The target is a DUF1830 domain-containing protein from Microcystis, possibly a single domain of it: MSNATVNQAIINCVYVNSTEKTAILKNNFDLIGQRRERVVEVGEKIFFKAPEWGHLEIFTYEMATMILEDRIPCRELAI

The starting design is an 81-residue minibinder: ESPPELFLRNYDAHLAQTEDPDDREQLRRARAAFVELFGGTLEEVRRIRDEFLARASAEVRAFLDGNFKFVRDYVRARLAQ

Folding the sequences together gives this model.
């Protein structure tokens, strides 16, 4: 029995890149058929699935250095 | 250490970790442009940005977009003096 299957309630989420920069989104979870990292243009809306415990990290670059802009519980992005 | 020198040091660290040959070449070309742009105009920053972003892969585009905004802000501050 794999611990990876504990709490598999999956929610549908939406994110809109409201930063002024192209963003890199990183999940703290892994779902079959869905990327863990995505690049999202300014103003772009993306839909994704997540476990209800999941978090979405939003990164941009400043001065050639990756900066964490936000870490958002996925349940706050639920449709 | 000046803001352009710190920027280029951080840039070179990122370039050293970039494995894809096409991405590395794009980053090398962009670096040469950045060196010139710190003393340039806002229109030059905008024009050169558009040229590089049109050809970049998604991850390189995110890196360059953030960096062009830094250079724009630096130039804007210089011109306001």
């Amino acid at each position: 029995m794999s611990n990876a299957t504990v709490n598999q309630a999956i929610i549908n989420c939406v994110y809109v890149n409201s930063t002024e920069k192209t963003a890199i989104l990183k999940n703290n979870f892994d779902l079959i058929g869905q990327r863990r990292e995505r690049v999202v243009e300014v103003g772009e809306k993306i839909f994704f699935k997540a476990p209800e415990w999941g978090h979405l990290e939003i990164f941009t670059y400043e001065m050639a250095t990756m900066i964490l802009e936000d870490r958002i519980p996925c349940r706050e992005l639920a449709i | 250490e000046s803001p352009p020198e710190l920027f280029l040091r951080n840039y070179d660290a990122h370039l050293a970790q970039t494995e894809d040959p096409d991405d590395r070449e794009q980053l090398r070309r962009a670096r040469a442009a950045f060196v010139e742009l710190f003393g340039g105009t806002l229109e030059e920053v905008r024009r050169i940005r558009d040229e590089f972003l049109a050809r970049a892969s998604a991850e390189v585009r995110a890196f360059l977009d953030g960096n062009f905004k830094f250079v724009r802000d630096y130039v804007r501050a210089r011109l306001a003096q």

All structures, and the effects of all mutations, are predicted by computation rather than measured.

Phe7→Asn/Gly66→Trp ranks far worse than the starting design. Binder Phe7, in helix 1, originally rests on target Met63 and Ala64, while Gly66, in helix 4, grazes target Lys21 and Tyr61. The variant cannot be placed reliably; lost hydrophobic contact or crowding by tryptophan could be responsible.

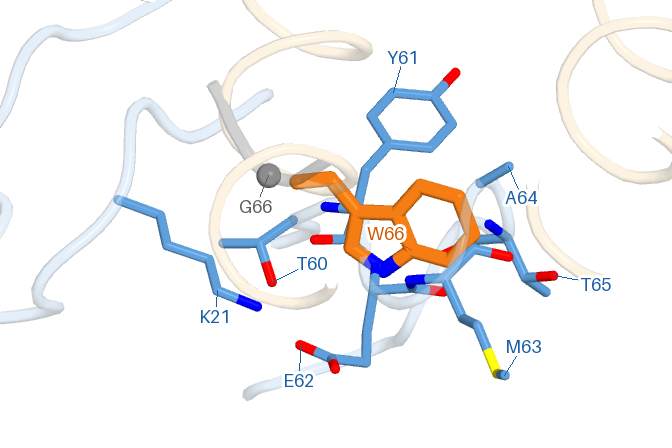
Gly66→Trp is overlaid on the earlier pose near target Lys21 and Tyr61, with the old residue gray, the new orange and the target blue. Dashes in these pictures mark polar contacts in a single prediction; only those that persist from model to model count as bonds in the text.

Phe7→His/Arg61→Glu also ranks far worse, with no dependable binding mode. Histidine makes the ring beside target Met63 more polar. Binder Arg61 loses the positive charge that pairs with target Glu41, probably turning a salt bridge into repulsion.

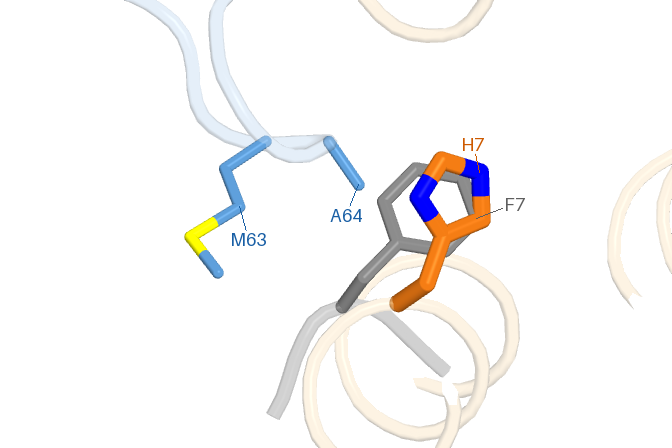
Phe7→His is overlaid on the earlier pose beside target Met63 and Ala64.

With Ala58→Pro/Asp65→Arg, the ranking is much worse. In the starting binder, Ala58 touches target Val39, and Asp65 hydrogen-bonds to the backbone of target Thr22. A long, positive arginine may be unable to replace that bond, although the variant's placement is too uncertain to tell.

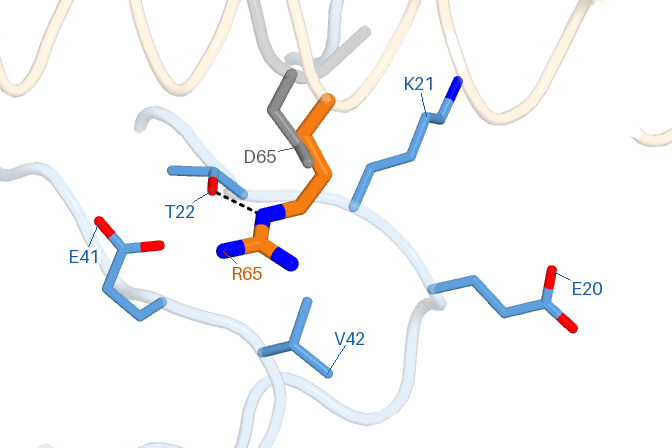
Asp65→Arg is shown near target Lys21, Thr22 and Glu41.

Tyr11→Phe/Glu59→Asn ranks far worse, leaving the starting design as the current lead. Binder Tyr11 sits against target Ala64, which phenylalanine only brushes, and position 59 scarcely reaches target Val39 with either side chain. These small differences do not explain so large a drop.

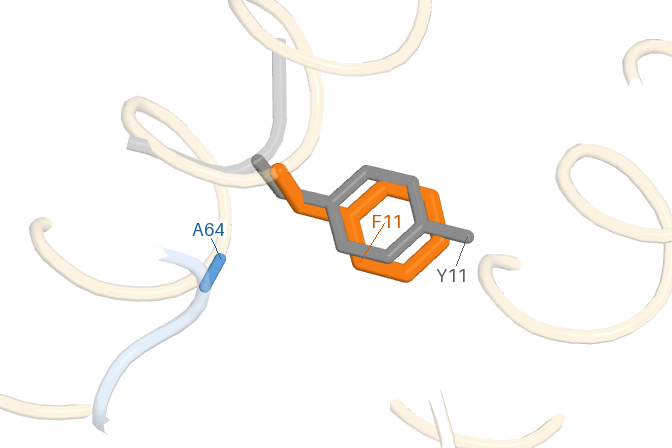
Tyr11→Phe is shown beside target Ala64.

Ala58→Pro/Asn67→Gly ranks better and becomes the current lead. Binder Pro58 keeps the contact with target Val39 and may stiffen the start of helix 4. Glycine gives up Asn67's packing and hydrogen bond to target Ala64, and binder Tyr11 also loses that neighbor, so the contacts do not account for the gain. Since proline is tolerated here, Arg65 was probably the liability in the earlier pairing.

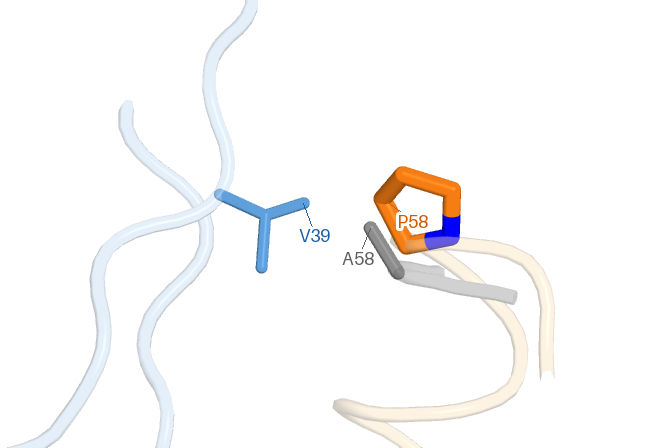
Ala58→Pro is shown beside target Val39.

Asn10→Leu/Glu59→Pro ranks far worse than this new lead and has no reliable placement. Leucine's side chain cannot reproduce the hydrogen bond from binder Asn10 to the backbone of target Met63. Proline removes a negative charge near target Glu37, but a second consecutive proline may distort helix 4.

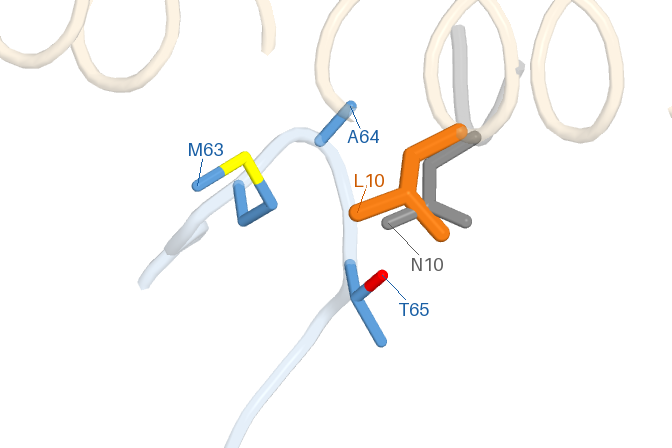
Asn10→Leu is overlaid on the earlier pose near target Met63, Ala64 and Thr65.

For Asn10→Gly/Ala62→Arg, the result is again far worse, and the docking is uncertain. Glycine removes the same hydrogen-bonding side chain and may loosen helix 1. Binder Ala62 nestles among target Thr22, Ile24 and Tyr61, where arginine probably lacks room.

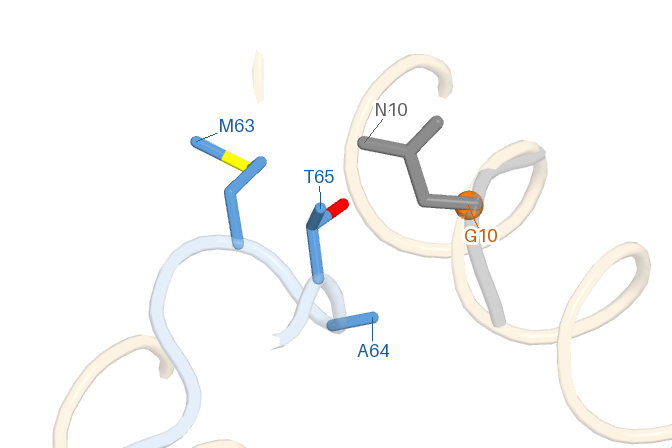
Asn10→Gly is overlaid on the earlier pose near target Met63, Ala64 and Thr65.

Pro3→Arg/Glu59→Tyr ranks better, and both mutations are carried forward. Binder Glu59 had placed a like charge near target Glu37. Tyrosine instead hydrogen-bonds to that glutamate and lays its ring against target Ile24 and Val39, suiting both the polar and nonpolar parts of these strands. Binder Asp65 also gains a hydrogen bond to target Thr22. Position 3 only skims target Met63 before and after, so Tyr59 is the likelier contributor, though it is not tested alone.

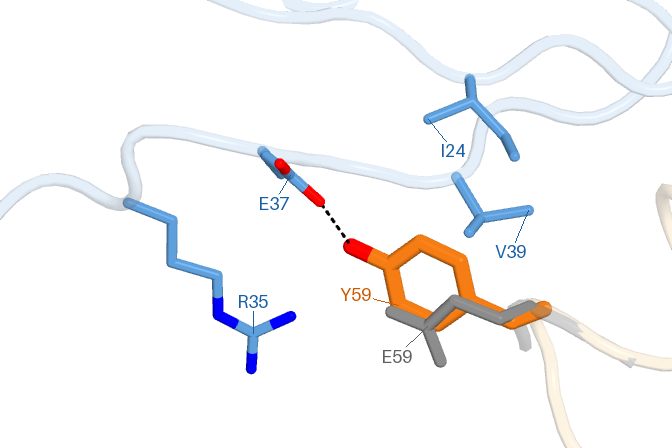
Glu59→Tyr is shown with target Ile24, Glu37 and Val39.

Asn10→Arg/Asp65→Leu ranks far worse, yielding no trustworthy complex. In the current lead, Asn10 hydrogen-bonds to target Thr65 and the Met63 backbone, while Asp65 bonds to target Thr22. Arginine is probably too long for the first site, and leucine has no polar group for the second.

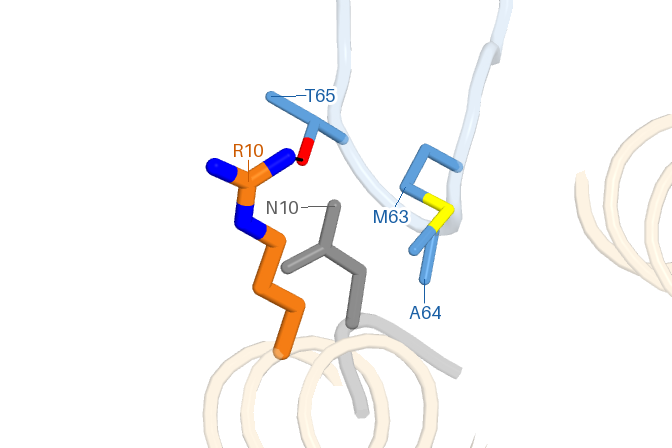
Asn10→Arg is shown near target Met63, Ala64 and Thr65.

Arg61→Phe/Ala62→Lys likewise comes out far worse, without a well-defined binding mode. Phenylalanine cannot keep the salt bridge to target Glu41. Lysine brings length and charge to the alanine's site against target Thr22, Ile24 and Tyr61, plausibly a poor fit.

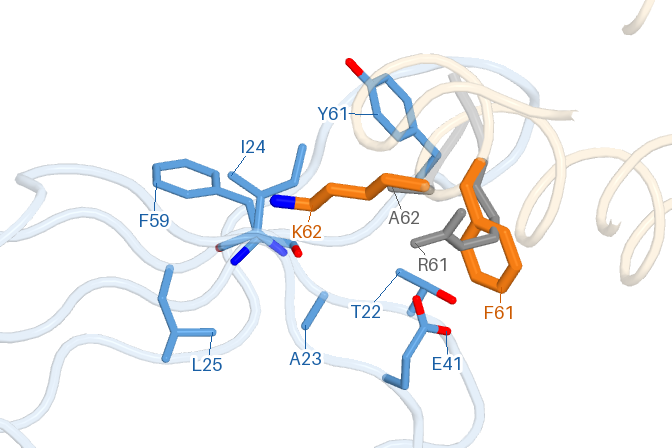
Arg61→Phe/Ala62→Lys is overlaid on the earlier pose near target Thr22, Ile24, Glu41 and Tyr61.

Leu6→Gln/Phe7→Leu ranks worse. Both binder positions still contact target Met63, and Leu7 still reaches target Ala64, but binder Asn10 loses its hydrogen bond to target Thr65. A polar glutamine and a smaller leucine may cover the methionine less effectively than the original pair.

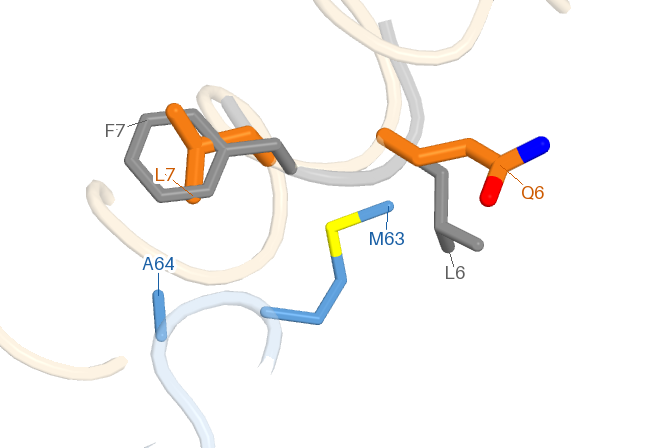
Leu6→Gln/Phe7→Leu is shown beside target Met63 and Ala64.

Tyr59→Leu/Phe63→Tyr gives a much worse ranking. Binder Leu59 retains contact with target Ile24 and Val39 but cannot bond to Glu37. Binder Tyr63 stays against target Tyr61 and Ala64 and adds a hydrogen bond to the latter's backbone, while binder Asp65 loses one to target Thr22. The new bond apparently fails to offset the losses, or the added hydroxyl carries its own cost.

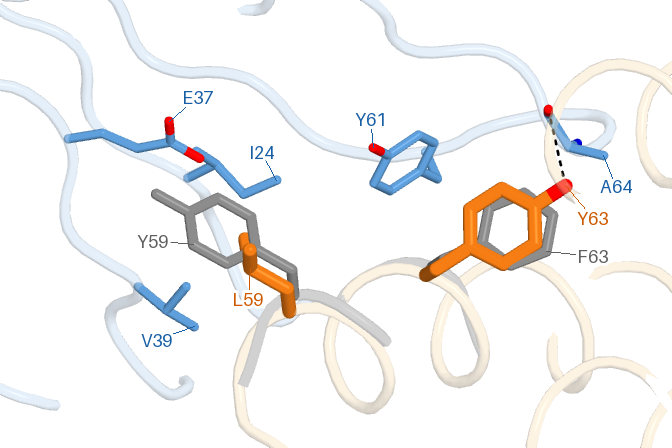
Tyr59→Leu/Phe63→Tyr is shown with target Ile24, Glu37, Val39, Tyr61 and Ala64.

Phe7→Pro/Lys69→His ranks far worse. Binder His69 keeps lysine's contacts with target Glu20 and Lys21 and adds a bond to the Glu20 backbone. Pro7 touches target Met63 but no longer Ala64. Binder Leu6 and Asn10 lose their hold on this loop, while Tyr11, Phe34 and the Gly66 backbone engage target Met63 instead. This rearrangement suggests that proline disturbs helix 1.

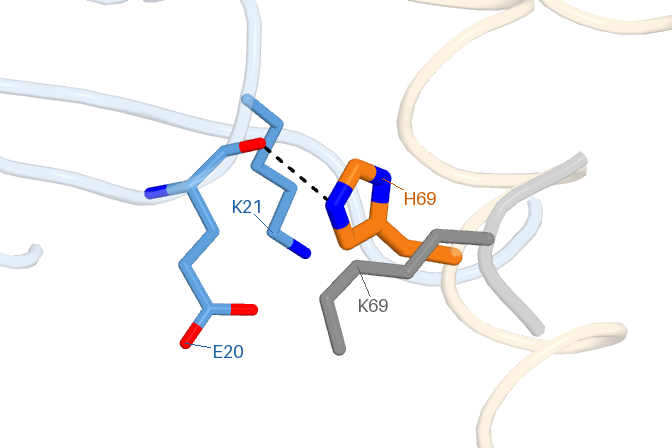
Lys69→His is shown beside target Glu20 and Lys21.

With Phe7→Arg/Phe63→His, the design ranks far worse and cannot be positioned with confidence. Both binder phenylalanines had contacted target Ala64, with Phe7 also covering target Met63 and Phe63 meeting target Tyr61. Charged or polar replacements probably match this nonpolar patch poorly.

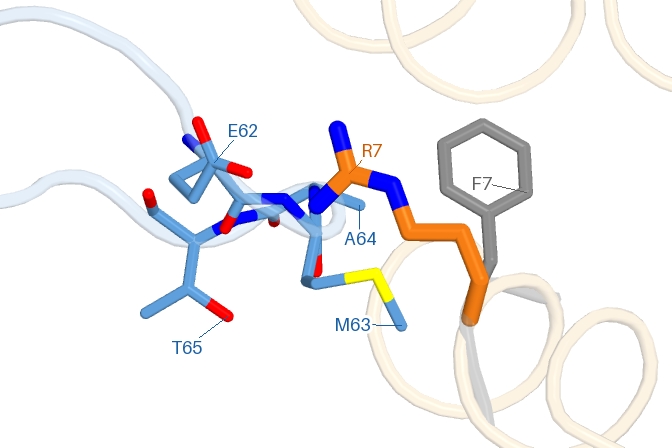
Phe7→Arg is overlaid on the earlier pose near target Met63 and Ala64.

Phe7→Trp/Ala62→Tyr also ranks far worse, with an uncertain placement. Both mutations enlarge side chains that already meet the target, at Met63 and Ala64 for the first and at Thr22, Ile24 and Tyr61 for the second. Crowding is plausible at either site.

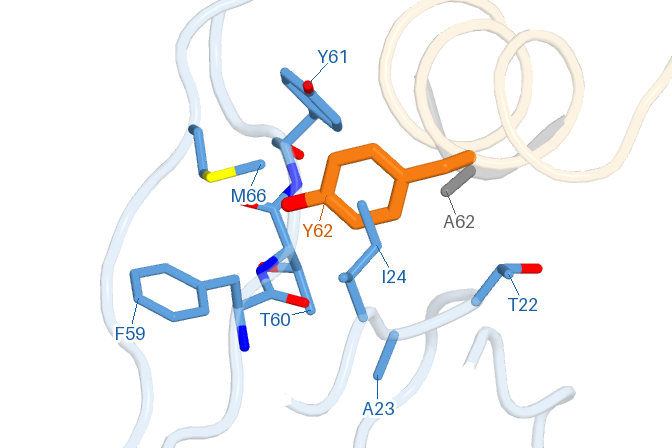
Ala62→Tyr is overlaid on the earlier pose near target Thr22, Ile24 and Tyr61.

Asp65→His/Gly67→Asn ranks better and becomes the current lead. Binder His65 preserves aspartate's hydrogen bonding to target Thr22 and now leans on target Lys21. The restored Asn67 again lies against target Ala64 and bonds to its backbone; binder Tyr11 regains contact with that alanine as Asn10 loses it. Either mutation, or both, could underlie the gain.

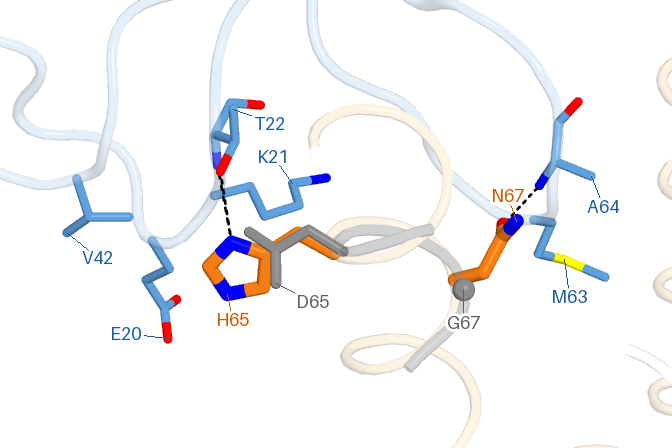
Asp65→His/Gly67→Asn is shown with target Lys21, Thr22 and Ala64.

This variant is the best overall, ranking far better than the starting design with a confidently predicted interface. It carries Pro3→Arg/Ala58→Pro/Glu59→Tyr/Asp65→His: ESRPELFLRNYDAHLAQTEDPDDREQLRRARAAFVELFGGTLEEVRRIRDEFLARASPYVRAFLHGNFKFVRDYVRARLAQ

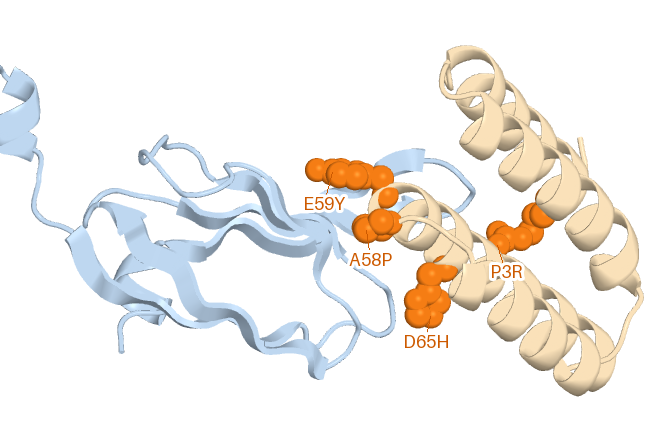
The final complex shows the target in pale blue and the binder in pale orange, with side chains that differ from the start as orange spheres.

The predictions favor a binder that surrounds the target's Met63–Ala64 loop with hydrophobic side chains, here Leu6, Phe7, Tyr11, Phe63 and Phe70, and bonds to its backbone through short amides at positions 10 and 67. Along helix 4, they favor a small Ala62 against target Thr22 and Ile24, and a Tyr59 that covers target Ile24 and Val39 while bonding to Glu37. A hydrogen-bonding residue such as His65 suits target Thr22, and binder Arg61 and Arg72 complement target Glu41 and Glu20, respectively.

Because the mutations come in pairs, preferences at single positions remain inferences. With that caveat, the predictions argue against replacing binder Phe7 or Asn10, enlarging Ala62, making Phe63 more polar, removing the positive charge at 61, or placing arginine or leucine at 65. Added hydrogen bonds do not assure a better ranking when established contacts are lost alongside them.